Biochemist: The target is photoactive yellow protein: MMSFVTAEIDSGLATLSREAADAADFGIVKVDDEGKIELYNKYEAELAGVTPAAAEGRNFFTEIAPCTNNKLFHGRFKSGVEADELDTEFNYTFTYKLRPTNVAIRLKRDKESKSNWVFVKKK

The starting nanobody, numbered sequentially, is: QVQLQESGGGLVQPGGSLRLSCAASGFTFSSYFMSWVRQAPGEGREWVSSINPDGALTWYADSVKGRFTIARDNVKNTLYLLMDSLKSDDTAVYYCAKVDYDDYGGYTIYWGQGTQVTVSS

Co-folded model of the target and the binder:
């Protein structure tokens, strides 16, 4: 297993606290089925240059990370939500601040809580 | 055809102020994130500031935060950069930029011709 998402976080998504999310050394973004941000941790906030308070309540794909608003990234998310089955990892390039940044991505839907998660690790 | 035309640059003393403008045409301006970047002589382009489509979210490089303000007028299709407390390190050509994202993780950046800002005593 070579996932950058720790087993503790991965197994506890239904009850993941803000404190635990902010302690992680990778980006954690919880979104609803439409992509509206419900939790935005400190790692991702620093990477994107936006505070958690400013990001939460906004759409991740269209308002915070427009580089993800395409068939490859946003489309995978939509398909996974529709199928109630999403757990995929891939490499990607974010362009926050017009700076290409290589990242590892994991998109996961937690069936227990019906919550959706975007995990981001800067390479 | 996307067109971006910067203006408002000039020579200014340290501590001075300038307002840059970027007239946009050839696309639906109000639908896009817009950015300012700058390029000092002999250096690569450095991102300065970005703004989301409705203007509610703004981003700034640490080197300009608290001194520069990005704004947009979606009626006039114009992007602005209000620059205060200018320093010699701010000397650069300033570009307005628009990014298009494709469906497969690619992107294209459109640039204007640039406007020169020179800060010297």
């Amino acid at each position: 297993m070579m996932s950058f998402v720790t087993a503790e976080i991965d197994s506890g998504l239904a009850t993941l606290s803000r404190e635990a999310a902010d302690a992680a050394d990778f980006g954690i973004v919880k979104v609803d089925d439409e992509g509206k941000i419900e939790l935005y941790n400190k790692y991702e906030a620093e990477l994107a240059g936006v505070t958690p308070a400013a990001a939460e309540g906004r759409n991740f794909f269209t308002e915070i990370a427009p580089c993800t608003n395409n068939k490859l990234f946003h489309g995978r998310f939509k398909s996974g939500v529709e199928a109630d089955e999403l757990d995929t990892e891939f490499n990607y390039t974010f362009t926050y601040k017009l700076r290409p940044t290589n990242v590892a991505i994991r998109l996961k839907r937690d069936k227990e809580s019906k919550s959706n998660w975007v995990f981001v690790k800067k390479k | 055809q996307v067109q971006l035309q910067e203006s408002g640059g000039g020579l200014v003393q340290p501590g001075g102020s300038l307002r840059l403008s970027c007239a946009a045409s050839g696309f639906t301006f109000s639908s896009y994130f817009m950015s300012w970047v700058r390029q000092a002589p002999g250096e690569g382009r450095e991102w300065v500031s970005s703004i989301n489509p409705d203007g509610a979210l703004t981003w700034y490089a640490d080197s300009v935060k608290g001194r520069f303000t990005i704004a947009r007028d979606n009626v006039k299709n114009t992007l602005y950069l209000l620059m205060d407390s200018l320093k010699s390190d701010d000397t650069a050509v300033y570009y307005c930029a628009k990014v298009d994202y494709d469906d497969y993780g690619g992107y294209t950046i459109y640039w204007g011709q640039g406007t020169q800002v020179t800060v010297s005593s």

Structural biologist: Every structure and outcome here is a computed prediction, with nothing measured in a lab.

Biochemist: The first nanobody mutant has serine 35 to methionine, tyrosine 101 to tryptophan and aspartate 102 to tyrosine. On the target, the serine touches Leu98, the tyrosine meets Pro66 and Cys67 and hydrogen-bonds to Thr95, and the aspartate's backbone bonds to Asn70. Is predicted binding tighter?

Structural biologist: No, weaker. Those contacts survive and others form, so they don't explain it. The starting design remains the running best.

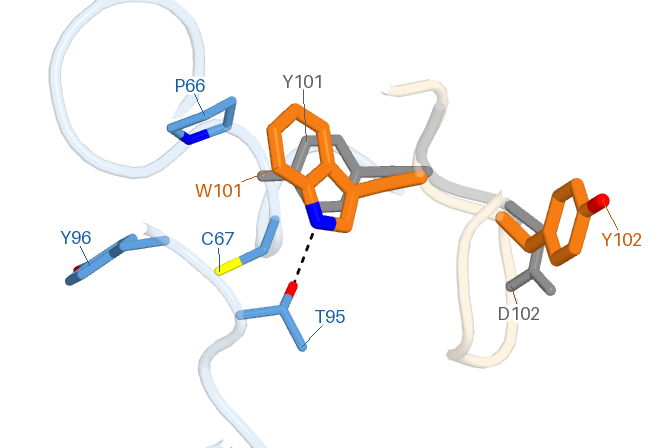
Tyrosine 101 to tryptophan and aspartate 102 to tyrosine, old side chains gray and new orange, with target Pro66, Cys67 and Thr95 in blue. Only one of the repeated predictions is pictured each time, with dashes for its possible hydrogen bonds; the discussion ignores those that don't recur across predictions.

Biochemist: Next come alanine 97 to aspartate, tyrosine 101 to asparagine and glycine 105 to glutamate. The alanine grazes target Leu98, and the glycine grazes target Asn70, Leu72 and Tyr92. An upgrade?

Structural biologist: No, a large predicted downgrade, with no reliable placement on the target. Losing the ring or adding charges could be responsible.

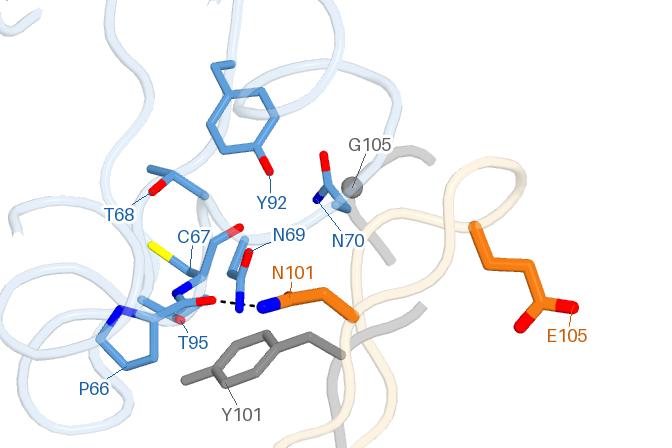
Tyrosine 101 to asparagine and glycine 105 to glutamate, with target Cys67, Asn70 and Tyr92.

Biochemist: Take serine 35 to isoleucine, tryptophan 59 to leucine and aspartate 103 to lysine. The tryptophan bonds to target Ala48's backbone and touches Gly49; the aspartate pairs backbones with target Lys71 and Leu72. Recognition would suffer, true?

Structural biologist: True, severely, in the prediction. The binding arrangement becomes uncertain, and no single mutation can be blamed.

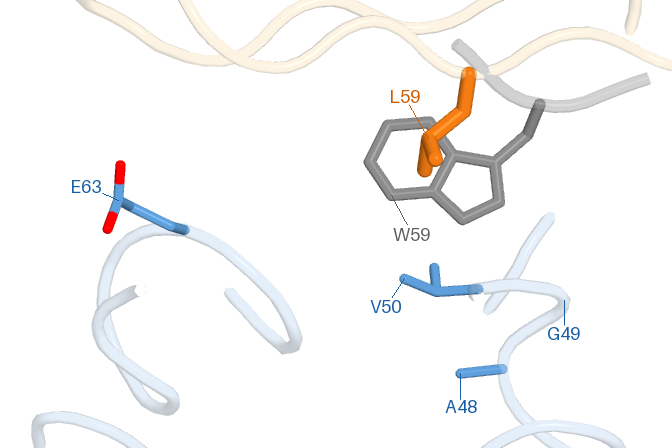
Tryptophan 59 to leucine, with target Ala48, Gly49 and Val50.

Biochemist: Gain, loss or no change from aspartate 54 to serine, at a CDR2 position without stable target contact?

Structural biologist: A predicted gain, making this the running best. Serine has no stable contact either, and binder Asp103 loses its backbone pairing with target Lys71, so the contacts leave the gain unexplained.

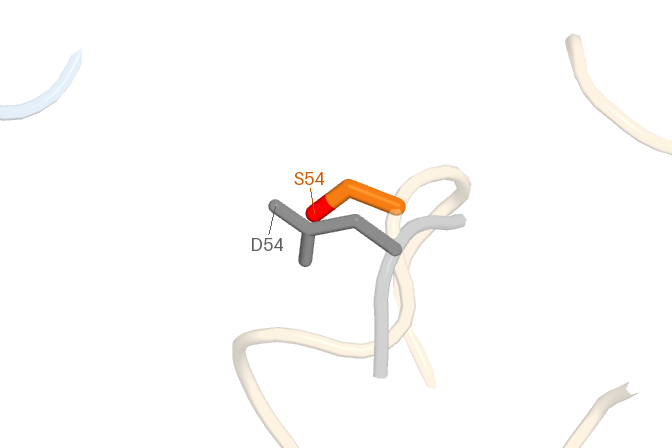
Aspartate 54 to serine, with no target residue close enough to draw.

Biochemist: Binder Asp103 still touches target Lys71 and pairs backbones with Leu72. Does aspartate 103 to histidine tighten binding?

Structural biologist: No, it is expected to loosen it, although histidine pairs backbones with both residues. Perhaps a negative charge beside the lysine matters more.

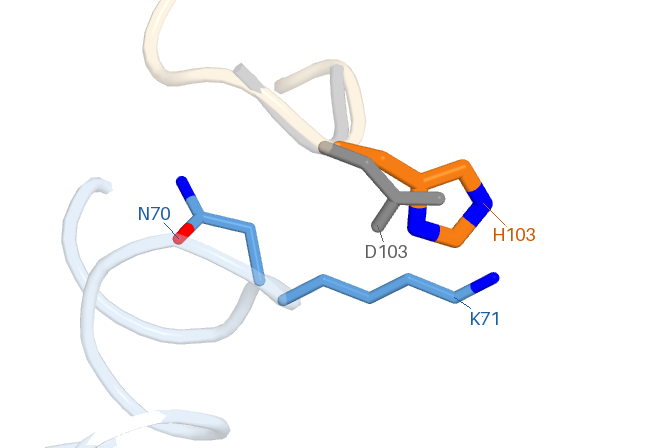
Aspartate 103 to histidine, with target Asn70 and Lys71.

Biochemist: Now serine 35 to glutamate, valine 99 to alanine and tyrosine 101 to histidine. On the target, the serine touches Leu98, the valine brushes it, and the tyrosine meets Pro66, Cys67 and Thr95. An upgrade?

Structural biologist: Yes, a predicted upgrade, and all three carry forward. Glutamate keeps the Leu98 contact, while histidine rests against target Cys67, Tyr92 and Thr95 and bonds to Thr93's backbone. Binder Asn52 and Pro53 also engage target Glu63. The smaller ring may fit better, though this mutant cannot apportion credit.

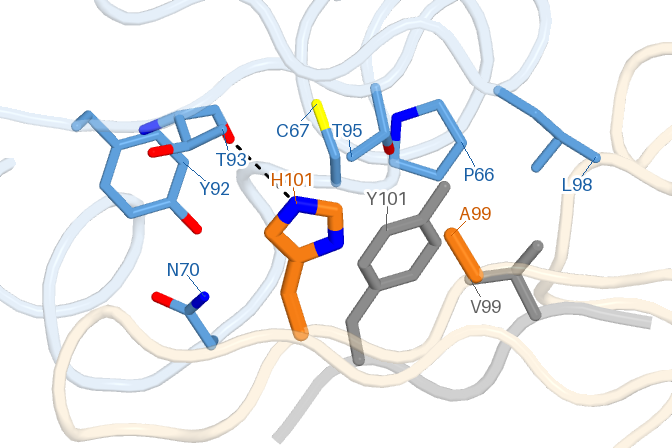
Tyrosine 101 to histidine and valine 99 to alanine, with target Tyr92, Thr93 and Leu98.

Biochemist: Consider glutamate 35 to serine, leucine 57 to phenylalanine and tyrosine 107 to leucine. The glutamate touches target Leu98, the leucine target Arg58, and the tyrosine target Thr93, Thr95 and Pro100. Would recognition be impaired?

Structural biologist: Yes, greatly, as modelled. Phenylalanine adds contacts, but position 107 loses target Thr93, and hydrogen bonds to target Asn70 and Lys71 vanish. A loosened CDR3 loop may be the cost.

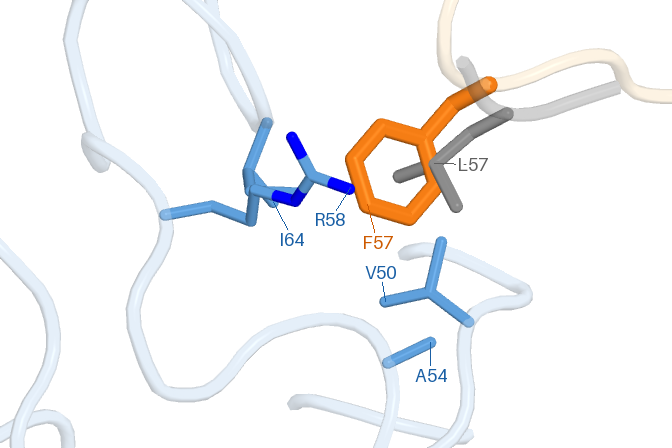
Leucine 57 to phenylalanine, with target Ala54, Arg58 and Ile64.

Biochemist: What about aspartate 103 to methionine with tyrosine 107 to threonine? The aspartate now bonds to target Lys71's backbone, and the tyrosine spans the same patch. Gain, loss or no change?

Structural biologist: A large computed loss. Methionine touches Lys71 without bonding, and threonine only skims target Thr95. Both plausibly contribute.

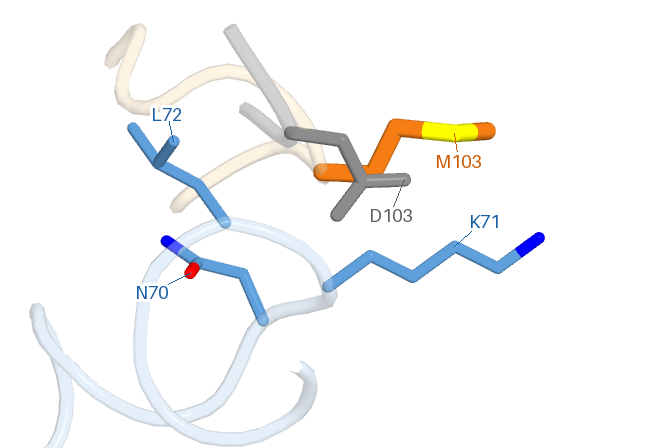
Aspartate 103 to methionine, with target Asn70, Lys71 and Leu72.

Biochemist: Binder Asp102 holds target Asn70 through a backbone bond. Does aspartate 102 to leucine give tighter binding?

Structural biologist: No, predicted binding weakens. That bond persists, and the contacts offer no clear cause. A greasy side chain may simply suit this spot poorly.

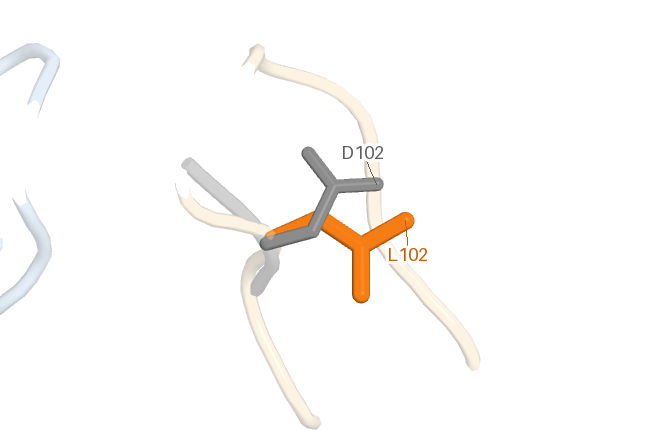
Aspartate 102 to leucine, with no target residue within drawing range.

Biochemist: Is tyrosine 107 to leucine alone an upgrade, replacing the ring against target Thr93, Thr95 and Pro100?

Structural biologist: No, a steep predicted downgrade. Leucine merely brushes Thr95, and binder Pro53 loses target Glu63 and Pro66. This patch probably needs a broad, flat ring, which a shorter, branched chain cannot imitate.

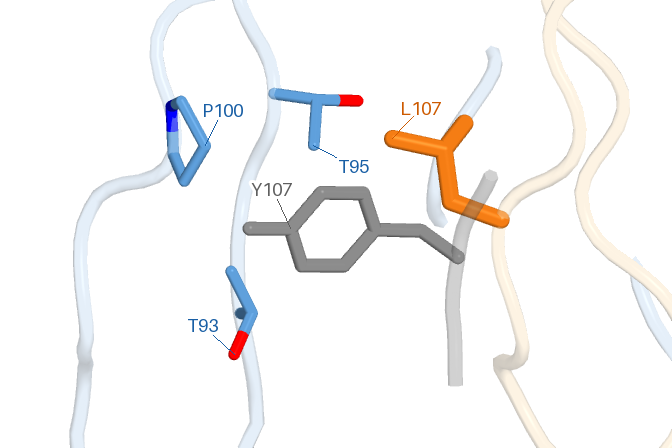
Tyrosine 107 to leucine, with target Thr93, Thr95 and Pro100.

Biochemist: Next, asparagine 52 to methionine and tryptophan 59 to phenylalanine. Both original residues bond to target backbone, the asparagine at Glu63, the tryptophan at Ala48 and Gly49. Recognition would suffer, true?

Structural biologist: Not true; predicted recognition stays about level, and the running best stands. Methionine lies against target Arg58 and Glu63, and phenylalanine against target Val50, so packing may offset the missing bonds.

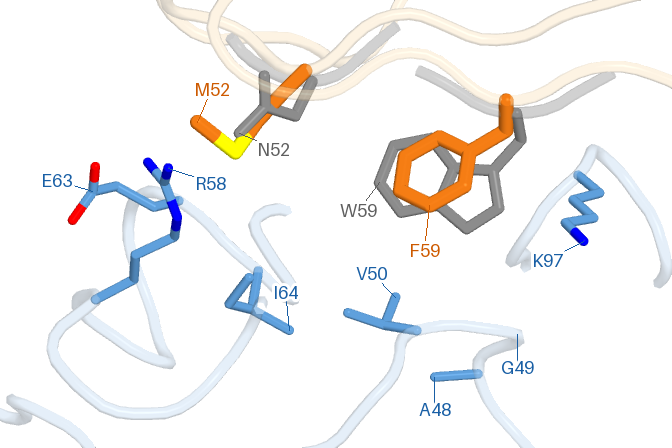
Tryptophan 59 to phenylalanine and asparagine 52 to methionine, with target Val50, Arg58 and Glu63.

Biochemist: Then proline 53 to arginine, histidine 101 to methionine and tyrosine 107 to phenylalanine. The proline touches target Glu63 and Pro66, and both rings meet target Thr93 and Thr95. Gain, loss or no change?

Structural biologist: A heavy predicted loss. On the target, arginine touches Thr62 instead, methionine keeps only Cys67, and phenylalanine only Thr95. Contacts thin at several sites, so the culprit is unclear.

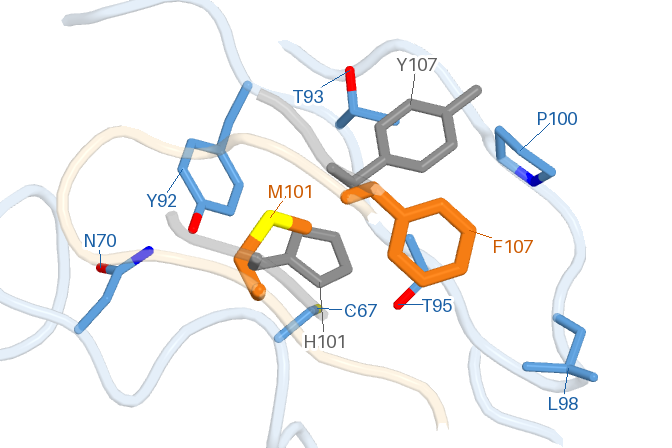
Histidine 101 to methionine and tyrosine 107 to phenylalanine, with target Cys67, Tyr92 and Thr95.

Biochemist: Does aspartate 103 to tyrosine, at the bond to target Lys71's backbone, tighten binding?

Structural biologist: No, modelled binding is far weaker. Tyrosine still touches the lysine, but the bond disappears while other contacts hold. That suggests aspartate's hydrogen bonding, its charge or both matter.

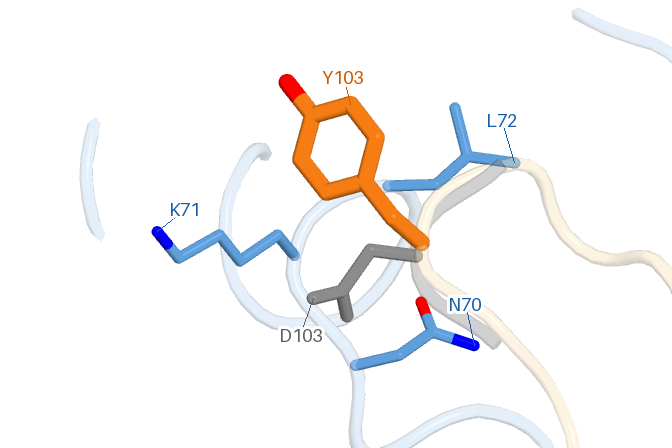
Aspartate 103 to tyrosine, with target Asn70, Lys71 and Leu72.

Biochemist: Is serine 31 to methionine with glycine 105 to glutamine an upgrade? The serine grazes target Pro66, the glycine target Leu72 and Tyr92.

Structural biologist: No, a predicted downgrade. Both replacements make only glancing contacts. The loop may prefer glycine's flexibility, but that mutation isn't isolated.

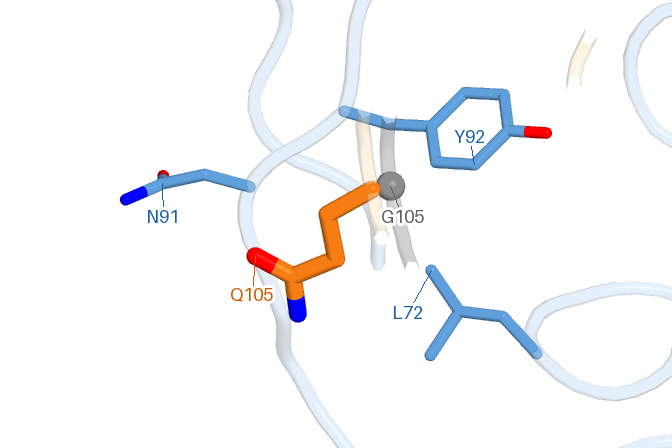
Glycine 105 to glutamine, with target Leu72, Asn91 and Tyr92.

Biochemist: Take serine 31 to arginine and phenylalanine 33 to histidine. The serine skims target Pro66; the phenylalanine rests on target Ile64 and Pro66. Recognition would suffer, true?

Structural biologist: Not true; it is predicted to improve, and both join the running best. Histidine keeps Pro66 and bonds to Ile64's backbone, while arginine only brushes the target. The new bond is a plausible cause, though either mutation could contribute.

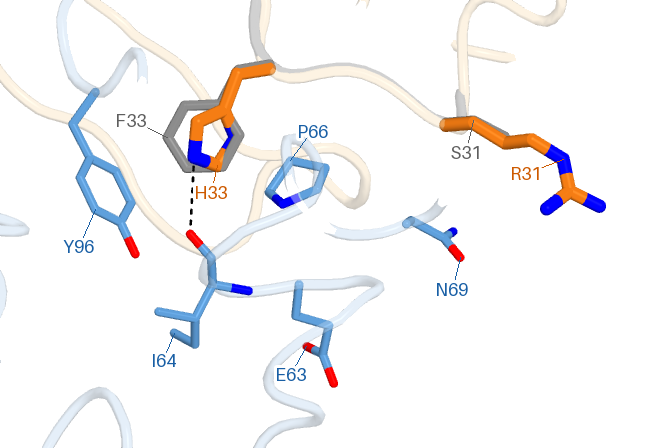
Phenylalanine 33 to histidine and serine 31 to arginine, with target Ile64, Pro66 and Asn69.

Biochemist: Binder His101 touches target Cys67, Tyr92 and Thr95 and bonds to Thr93's backbone. Gain, loss or no change from histidine 101 to tyrosine?

Structural biologist: A large predicted loss. Tyrosine reaches target Pro66 and bonds to Thr95, but gives up Tyr92 and Thr93. This isolates histidine's value, which probably lies in its fit against that strand.

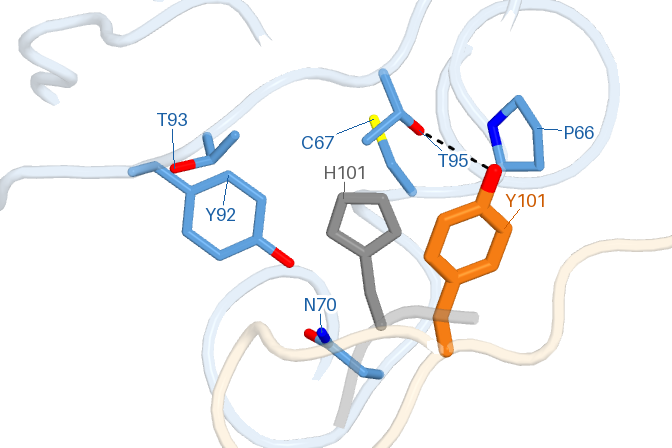
Histidine 101 to tyrosine, with target Tyr92, Thr93 and Thr95.

Biochemist: Binder Trp59 bonds to the target backbone at Ala48 and Gly49 and touches Lys97. Does tryptophan 59 to serine tighten binding?

Structural biologist: No, expected binding is weaker. Serine makes no lasting contact, presumably because it is too short to reach.

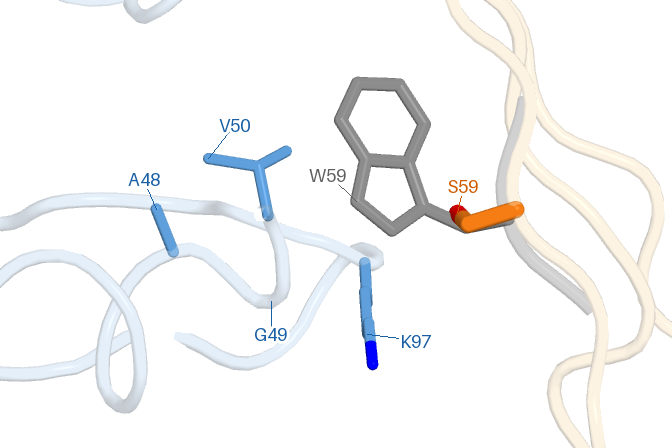
Tryptophan 59 to serine, with target Ala48, Gly49 and Lys97.

Biochemist: Is tyrosine 107 to phenylalanine alone an upgrade, against target Thr93, Thr95 and Pro100?

Structural biologist: No, more of a predicted sidegrade, so tyrosine stays. Phenylalanine keeps those contacts, suggesting that the ring matters and the hydroxyl is dispensable.

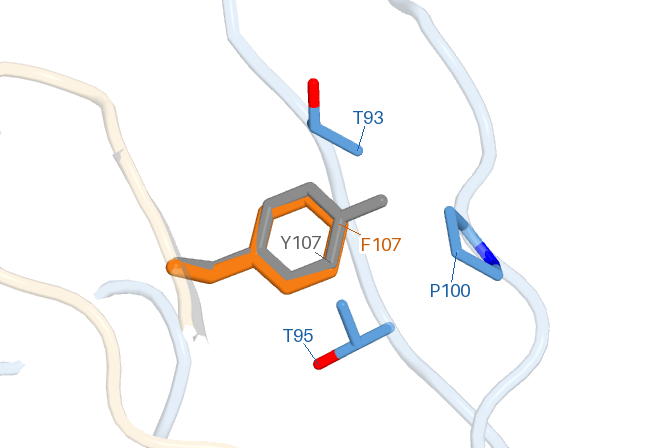
Tyrosine 107 to phenylalanine, with target Thr93, Thr95 and Pro100.

Biochemist: Which design is best overall?

Structural biologist: The nanobody carrying Arg31, His33, Glu35, Ser54, Ala99 and His101, predicted to be far better than the start, with a confidently modelled interface: QVQLQESGGGLVQPGGSLRLSCAASGFTFSRYHMEWVRQAPGEGREWVSSINPSGALTWYADSVKGRFTIARDNVKNTLYLLMDSLKSDDTAVYYCAKADHDDYGGYTIYWGQGTQVTVSS

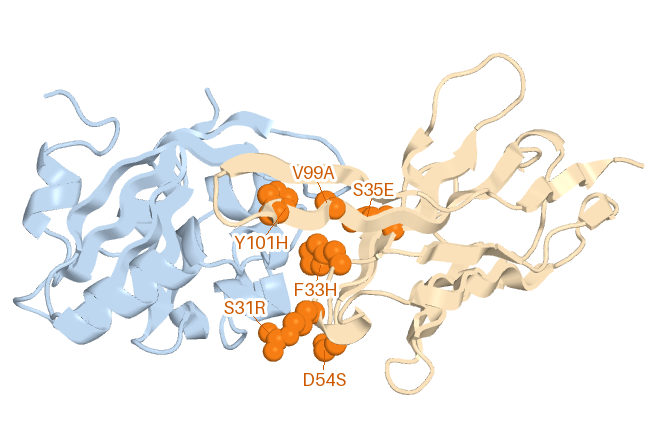
The final complex, target pale blue and binder pale orange, with side chains that differ from the start as orange spheres.

Biochemist: What does this target want from a binder?

Structural biologist: The predictions favor three anchors in CDR3: histidine at 101 against the target's Tyr92 and Thr93 strand, aspartate at 103 beside target Lys71, and tyrosine or phenylalanine at 107 across target Thr93, Thr95 and Pro100.

Rings that both pack and hydrogen-bond to target backbone recur, in binder His33, Trp59 and His101, although phenylalanine at 59 is tolerated alongside methionine at 52. In support, binder Asn52 and Pro53 meet target Glu63, while binder Glu35, Ile109 and Trp111 gather around target Leu98.

The predictions argue against non-aromatic residues at 59 or 107, a larger ring at 101, and trading either aspartate at 102 or 103 for something bulky or greasy.